Scientist: The target is a DsrE/DsrF/TusD sulfur relay family protein from Flavobacterium, with this sequence: MKILIILNDAPYANEKSYNGLRTGIQLLNQVKDIQISYFLFSDSIGSIIQNQKPSATKYNAGELIEELISKGASIKICKSCMEARGNINKIEGVEISNMAEYSNLIINADKIITF

The starting minibinder is: GLAEAIEKLVKNGGSEKDIRELMKEVEKAGLSPKEAFKVHQQVVRELQQKINSDKISEKQRKKIYKGMRYLWKKFKDYMKRKRKNDKYYDYDNN

Predicted complex (target, then binder):
């Protein structure tokens, strides 16, 4: 089963990205034969910045991203969204992507979840 | 070689010893960061198939997950070193 999870919101300002990240982790831990792909738009690319050290929250979005990668999830970010926000030092294993790849992820997904 | 190291690692469920041997083969092959990441993805997919087997114990499952974390740390360290040694610019596009 192929699941596409779309993130739109910055981490730490609300919990939408946190919930999206922990959903993928739970699915990988609980469900057999699952493939998780993430596509990050807009301010959600804040989750894939290197060396995050949030002081005011009980979670670290960067650590959740690394956990997902270690378990085989695909993490792709929107190229134009990244360029609009400057040169970002992204977490190793996060892939810069585009609308064509996003469209293919949509077509091939069995389920699509947006946060 | 590289293929043999992958096969042994997956067979044994991702032991630290087998992961270190795989990383020696990755280094010997001189893989680019992109090529190394593809190898990581292949190994994790094969280990995930083993986790999804109905014949694996919970203890073995936990060991494989621990191995996956160690594997990612080793691949991440390798890819970071290769980028540092091979590039003029620090655009950090990975």
């Amino acid at each position: 089963m192929k699941i596409l999870i779309i993130l739109n919101d910055a981490p730490y300002a609300n919990e939408k990205s946190y919930n999206g990240l922990r959903t993928g982790i739970q699915l990988l831990n609980q469900v057999k034969d699952i493939q998780i792909s993430y596509f990050l738009f807009s301010d959600s690319i804040g989750s894939i910045i290197q060396n995050q050290k949030p002081s005011a929250t009980k979670y670290n979005a960067g650590e959740l991203i690394e956990e997902l990668i270690s378990k085989g999830a695909s993490i792709k970010i929107c190229k134009s969204c990244m360029e609009a926000r400057g040169n970002i030092n992204k977490i190793e294993g996060v892939e810069i992507s585009n609308m064509a790849e996003y469209s293919n992820l949509i077509i091939n997904a069995d389920k699509i979840i947006t946060f | 070689g590289l293929a043999e190291a992958i096969e042994k690692l997956v067979k044994n469920g991702g032991s630290e010893k087998d992961i270190r041997e795989l990383m020696k083969e990755v280094e010997k092959a001189g893989l680019s960061p992109k090529e190394a990441f593809k190898v990581h993805q292949q190994v994790v997919r094969e280990l995930q198939q083993k986790i999804n087997s109905d014949k694996i114990s919970e203890k073995q499952r936990k060991k494989i997950y621990k191995g996956m974390r160690y594997l990612w740390k080793k691949f991440k360290d390798y890819m970071k070193r290769k980028r540092k040694n091979d590039k003029y610019y620090d655009y950090d596009n990975n």

Colleague: All structures and binding effects here are inferred by computation, not measured.

Scientist: What does F37Y+R83M+D90S do to the binder? F37 rests against target I69, G93 and E95, R83 forms a salt bridge with target E92, and D90 has no stable contact.

Colleague: Computed binding goes down, so the starting design remains the incumbent. Y37 keeps only target G93, and M83 touches target E92 without pairing charges. Losing either the nonpolar contact with I69 or the salt bridge could explain it, but the swaps come together.

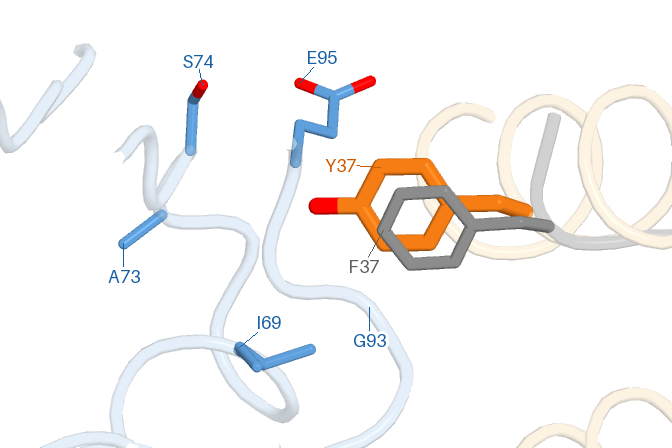
Binder F37Y near target I69, G93 and E95, with the old side chain gray, the new one orange and target residues blue. Dashes in these pictures mark polar contacts in a single prediction; the text counts only contacts that most of the models share.

Scientist: How about R45N+M79F+Y91F? R45 grazes target Q35, M79 lies against target E92, and loop residue Y91 has no steady partner.

Colleague: This mutant is predicted to bind far worse. It adopts a different pose, where N45 hydrogen-bonds to target N89 and neither phenylalanine holds a contact. The original arrangement seems disturbed, though no single swap can be blamed.

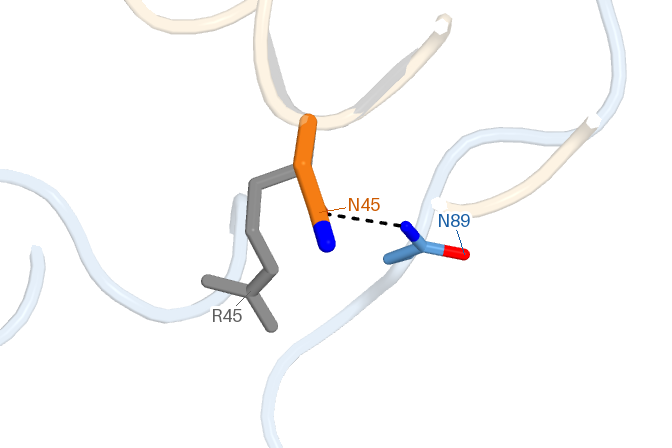
R45N beside target N89, with the old binder laid onto the new pose.

Scientist: And D92E? This loop aspartate near the binder's C terminus makes no lasting contact.

Colleague: Computed binding is about the same. The longer side chain keeps its charge and reaches target I96, but an acidic residue probably gains little from a hydrophobic neighbor.

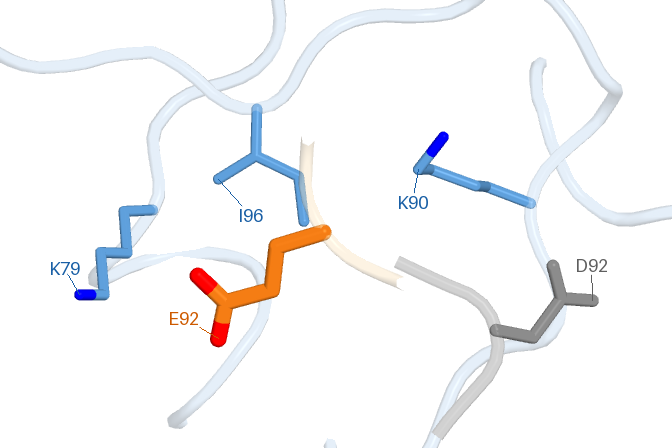
D92E near target K79, K90 and I96, with the old binder laid onto the new pose.

Scientist: In binder helix 3, Q48 just brushes target L28 and K71. What happens with Q48K?

Colleague: The calculation has no real preference. K48 hydrogen-bonds to the backbone of target K71, while the salt bridge from binder D54 to target K32 disappears. The gain and loss may cancel.

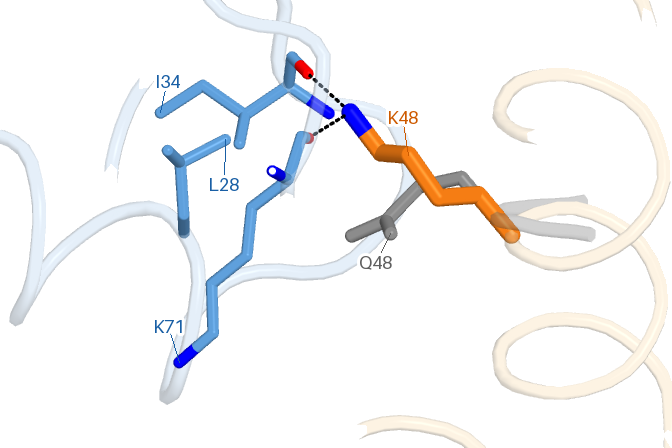
Q48K with target L28, I34 and K71.

Scientist: A turn along that helix, N52 leans on target K32. How does N52Y fare?

Colleague: It performs much like the incumbent in silico. Y52 meets target V31 and K32 and hydrogen-bonds to the backbone of target L28, while binder Q41 settles against target G72. The added contacts don't explain the flat result.

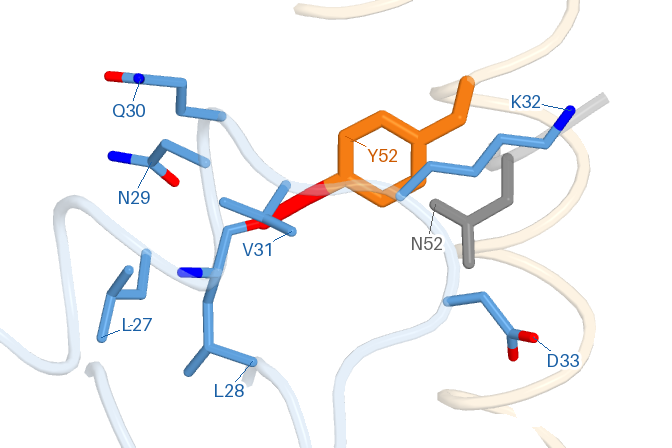
N52Y beside the target stretch from L27 to D33.

Scientist: What about R83Q, at the helix 4 arginine that pairs with target E92?

Colleague: Predicted binding hardly moves. Q83 only skims E92, and binder M79 loses its contact there too. This salt bridge appears dispensable, so its loss alone is an unlikely explanation for the first mutant.

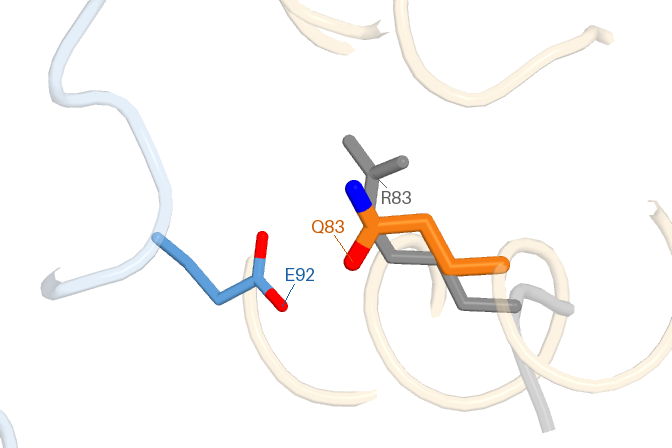
R83Q with target E92.

Scientist: Consider F37N+Q41I+M68R. F37 covers target I69, G93 and E95, Q41 has no steady contact, and M68 in helix 4 grazes target S70 and K71.

Colleague: That is strongly disfavored by the calculation. No reliable bound arrangement emerges, so there are no new contacts to interpret. Removing the aromatic ring from target I69 is a plausible cause, but the other swaps could matter as much.

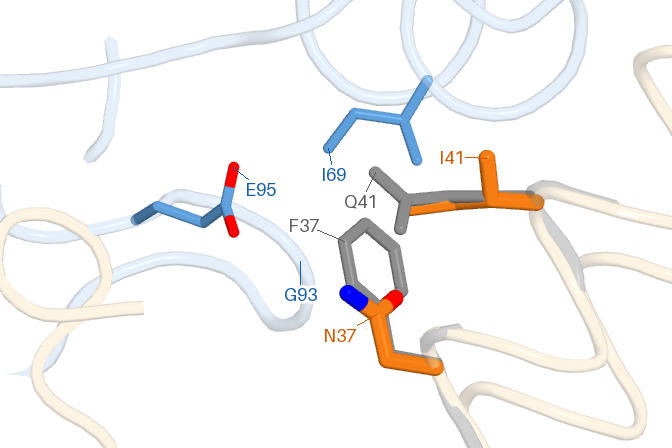
F37N and Q41I near target I69, G93 and E95, with the mutant laid onto the earlier design's pose.

Scientist: K76 in helix 4 touches target E66 and E92, forming a salt bridge with E66. What does K76N do?

Colleague: It leaves computed binding roughly level. N76 hydrogen-bonds to target E66 and still touches target E92, so a neutral polar group may suffice. Elsewhere, binder Y65 gains a hydrogen bond to the target's L28 backbone, binder W72 loses target G93, and binder R83 nears the similarly charged target K90.

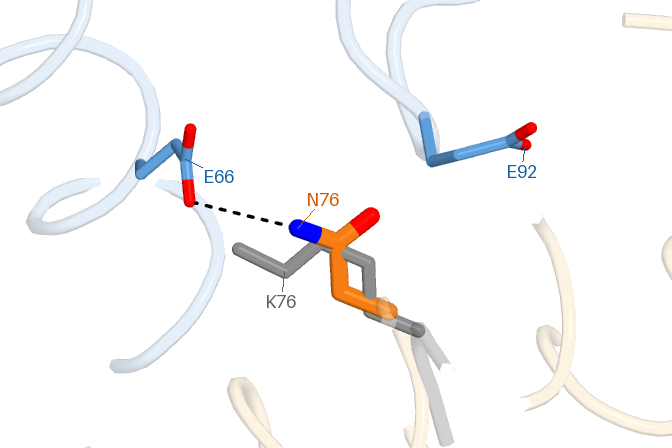
K76N with target E66 and E92.

Scientist: And N94S, at the binder's terminal residue, which has no consistent partner?

Colleague: There is no appreciable predicted change. S94 is equally unengaged. Binder D54 loses its salt bridge to target K32, suggesting that this pair contributes little.

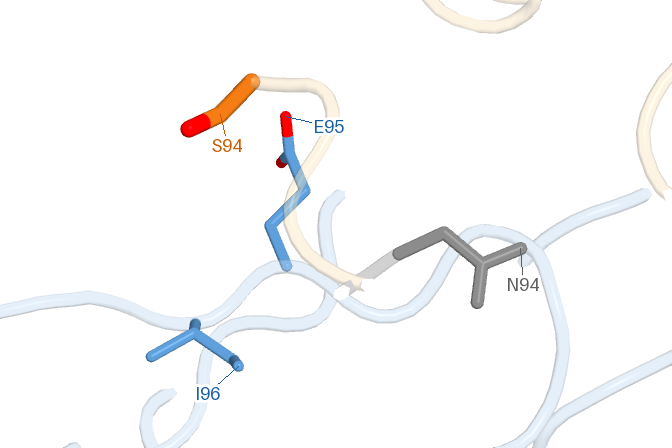
N94S near target E95 and I96, with the old binder laid onto the new pose.

Scientist: What of R45K in helix 3, where the arginine scarcely reaches target Q35?

Colleague: The mutant ties with the incumbent in silico. K45 keeps the positive charge and has no stable target contact, and there was probably little to lose.

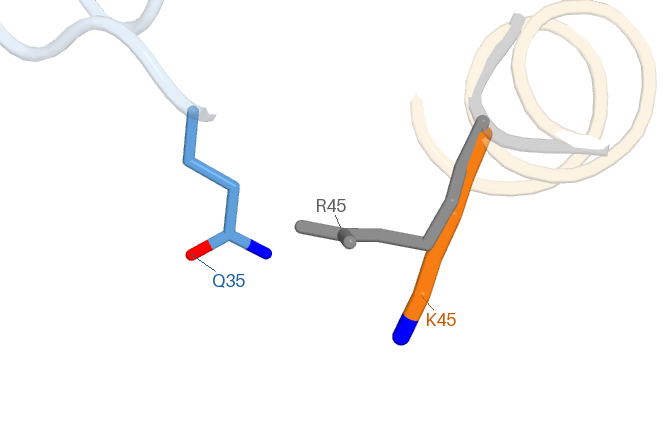
R45K with target Q35.

Scientist: Nearby, Q41 has no regular contact with the target. How does Q41K compare?

Colleague: It is predicted to bind about equally well. K41 forms a salt bridge with target E95, but charge pairs at a surface often do little more than repay the cost of displacing water.

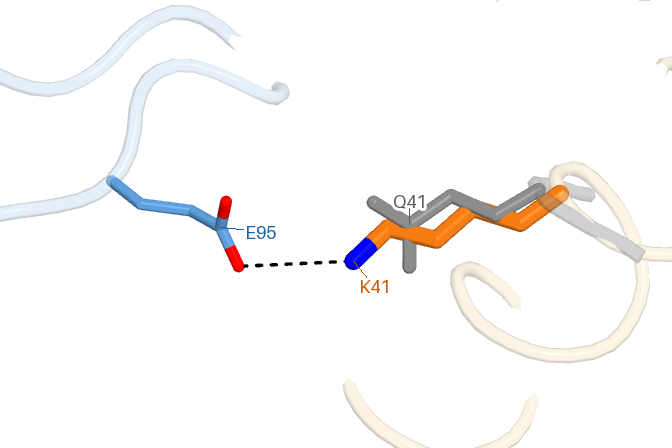
Q41K with target E95.

Scientist: Take N52D+K76R+Y91F. N52 touches target K32, K76 pairs with target E66 and touches target E92, and Y91 has no steady partner.

Colleague: Computed binding goes up, and this mutant becomes the incumbent. D52 stays against target K32 and hydrogen-bonds to the backbone of target D33, despite their like charges. R76 keeps the E66 salt bridge and E92 contact, and F91 grazes target I96. Binder R83 also settles against target E92, while binder D54 loses its bridge to target K32. The new backbone bond may help, but no swap is isolated.

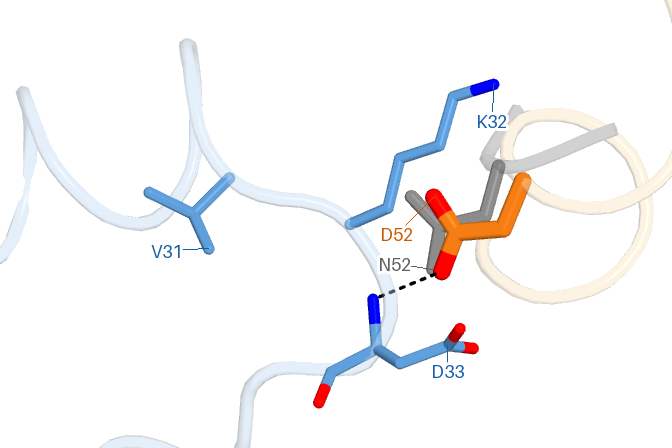
N52D with target V31, K32 and D33.

Scientist: On that background, Q48 makes only a glancing contact with target L28. What does Q48R give?

Colleague: The swap is predicted to boost binding and is carried forward. R48 lies against target L28 and hydrogen-bonds to the backbones of both target L28 and K71, although binder R83 sits less snugly on target E92. Arginine's broad, branched tip can donate hydrogen bonds to separate carbonyls. That may be its advantage over lysine, which bonds only to K71 on the earlier background.

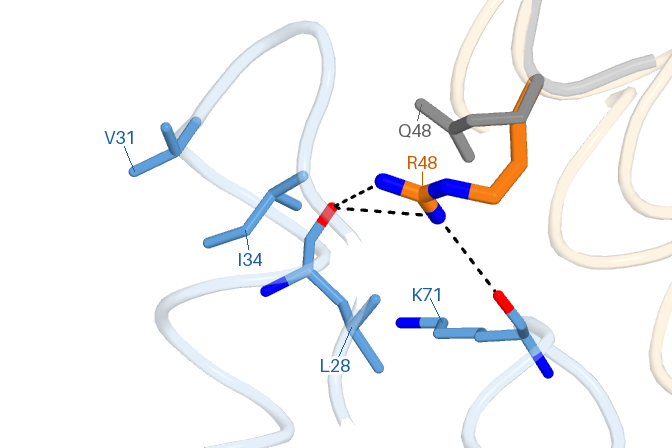
Q48R with target L28, V31, I34 and K71.

Scientist: R69 in helix 4 forms a salt bridge with target E67 and sits near the positive target K71. And R69M?

Colleague: Computed binding holds steady, and the incumbent stays. M69 rests against target E67 and S70, while binder K80 loses touch with target E92. Removing the charge takes away both an attraction and a repulsion, which may balance.

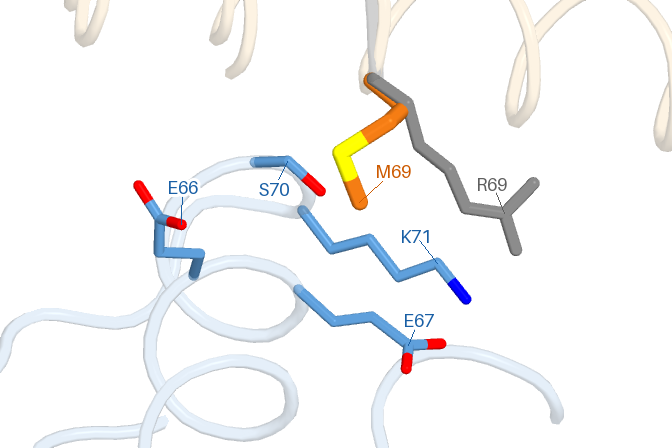
R69M with target E66, E67, S70 and K71.

Scientist: Binder D92 now brushes target K90 and I96. How about D92Q?

Colleague: It is neither favored nor disfavored by the calculation. Q92 has no lasting contact. Together with D92E, this suggests that neither length nor charge matters much here.

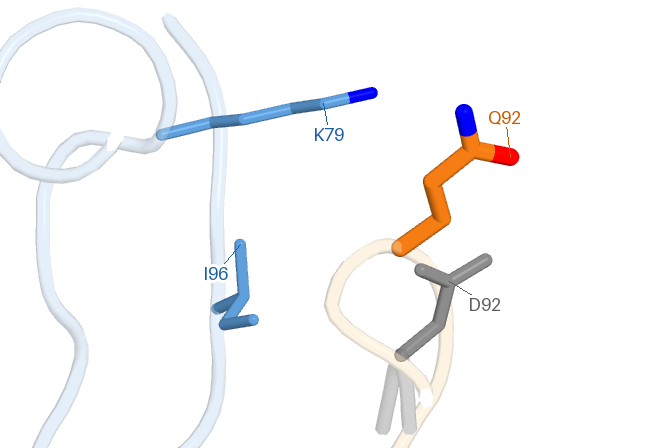
D92Q with target K79 and I96.

Scientist: W72 in helix 4 hydrogen-bonds to target E66 and lies across target I69, S70, E92 and G93. What happens with W72Y?

Colleague: It outperforms the incumbent in silico and replaces it. Y72 fits against target E66, I69, S70 and E92, and its hydrogen bond goes to the E92 backbone. Binder N94 also gains contact with target I96. The smaller ring seems to preserve the aromatic contact while placing a hydroxyl within reach of the target's main chain.

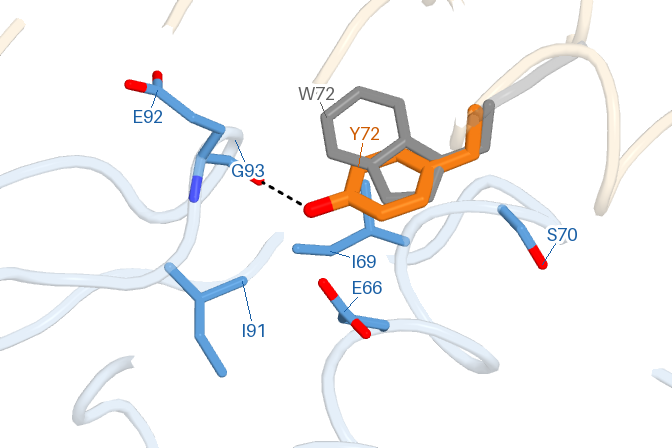
W72Y with target E66, I69, S70, E92 and G93.

Scientist: In the binder's tail, N93 touches target K90 and I96, and its backbone hydrogen-bonds to K90. What does N93V change?

Colleague: Very little in predicted binding, so it isn't kept. V93 retains the I96 contact and the hydrogen bond. That bond uses the binder's main chain, which probably explains the tolerance.

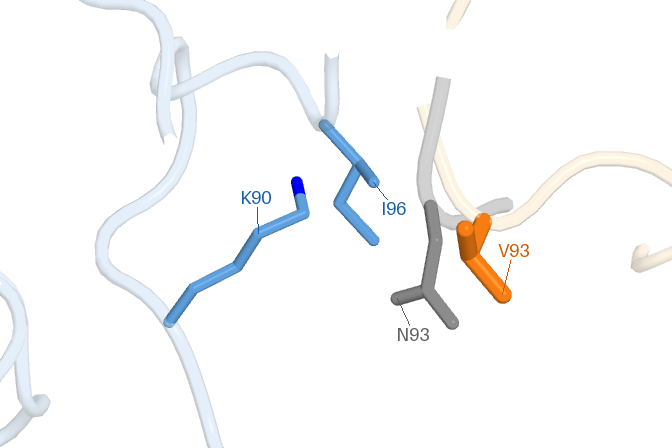
N93V with target K90 and I96.

Scientist: V44 in helix 3 sits against target K71. How does V44L fare?

Colleague: It is predicted to diminish binding sharply. L44 meets target G72 instead. Binder F37 and H40 both lose target I69, and binder R48 no longer lies against target L28. New contacts from binder F37, M68 and Y72 to target E95, K71 and E66, respectively, don't compensate. Leucine is probably too long for this spot and displaces the helix.

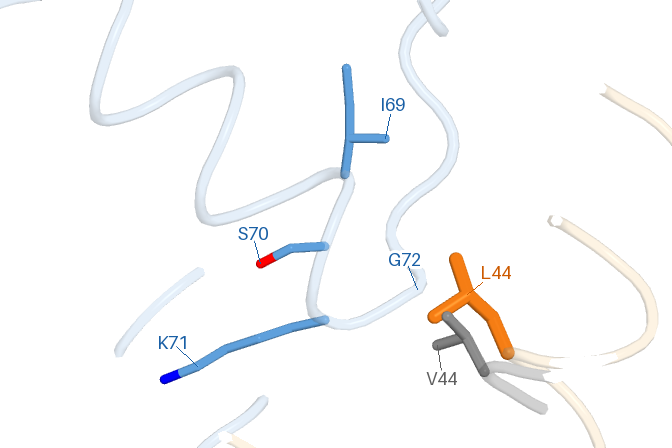
V44L with target I69, S70, K71 and G72.

Scientist: And R48M+M79V+D92N? R48 links the backbones of target L28 and K71, M79 touches target E92, and binder D92 has no steady contact.

Colleague: This mutant underperforms by a wide margin in silico. The pose shifts, with M48 against target I49 and R85, and V79 and N92 unengaged. Binder F37 loses target I69, Y65 its bond to target L28, and R69 its bridge to target E67. Methionine cannot donate arginine's hydrogen bonds, which may contribute, but the swaps aren't separated.

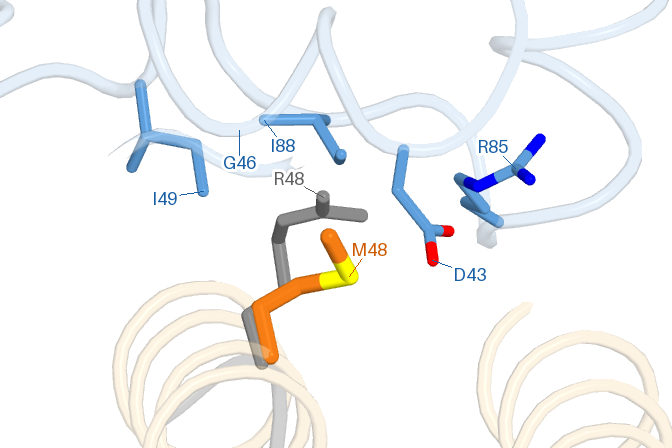
R48M near target I49, R85 and I88, with the old binder laid onto the new pose.

Scientist: Which design comes out best overall?

Colleague: The one carrying Q48R+N52D+W72Y+K76R+Y91F. It is predicted to bind far better than the start, with a confidently modelled interface. Its sequence is: GLAEAIEKLVKNGGSEKDIRELMKEVEKAGLSPKEAFKVHQQVVRELRQKIDSDKISEKQRKKIYKGMRYLYKKFRDYMKRKRKNDKYYDFDNN

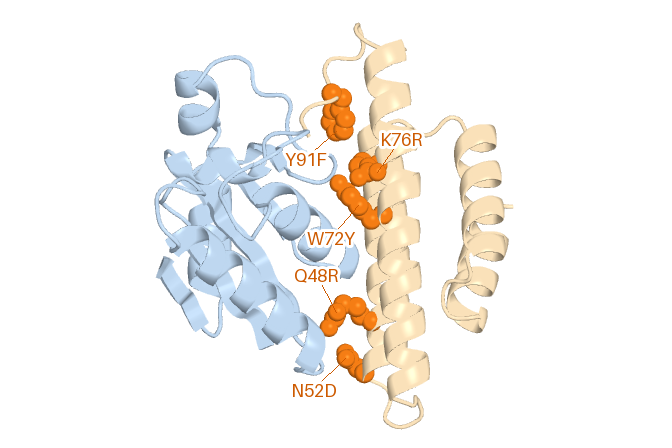
The final complex, with the target pale blue, the binder pale orange and side chains that differ from the start as orange spheres.

Scientist: So what does this target want from a binder?

Colleague: The predictions favor two helices fitted closely around target I69 to K71, with hydrogen bonds to the nearby target backbone. On binder helix 3, that means F37 and H40 against target I69, a compact valine at 44, and an arginine at 48 linking target L28 and K71. On helix 4, tyrosine at 72 is favored over tryptophan and bonds to the backbone of target E92, while Y65 bonds to that of target L28. Binder D52, R76 and F91 are favored only as a group.

Around this core, binder R69, R76 and R83 pair with target E67, E66 and E92, yet each position accepts a neutral residue with little computed effect. Single swaps at binder positions 92 to 94 also matter little, although the tail reaches target K90 and I96.

The predictions argue against enlarging V44 to leucine. They also suggest caution in replacing F37, R48 or M79, though that evidence comes only from combined swaps. Above all, they favor keeping helix 3 seated on target I69.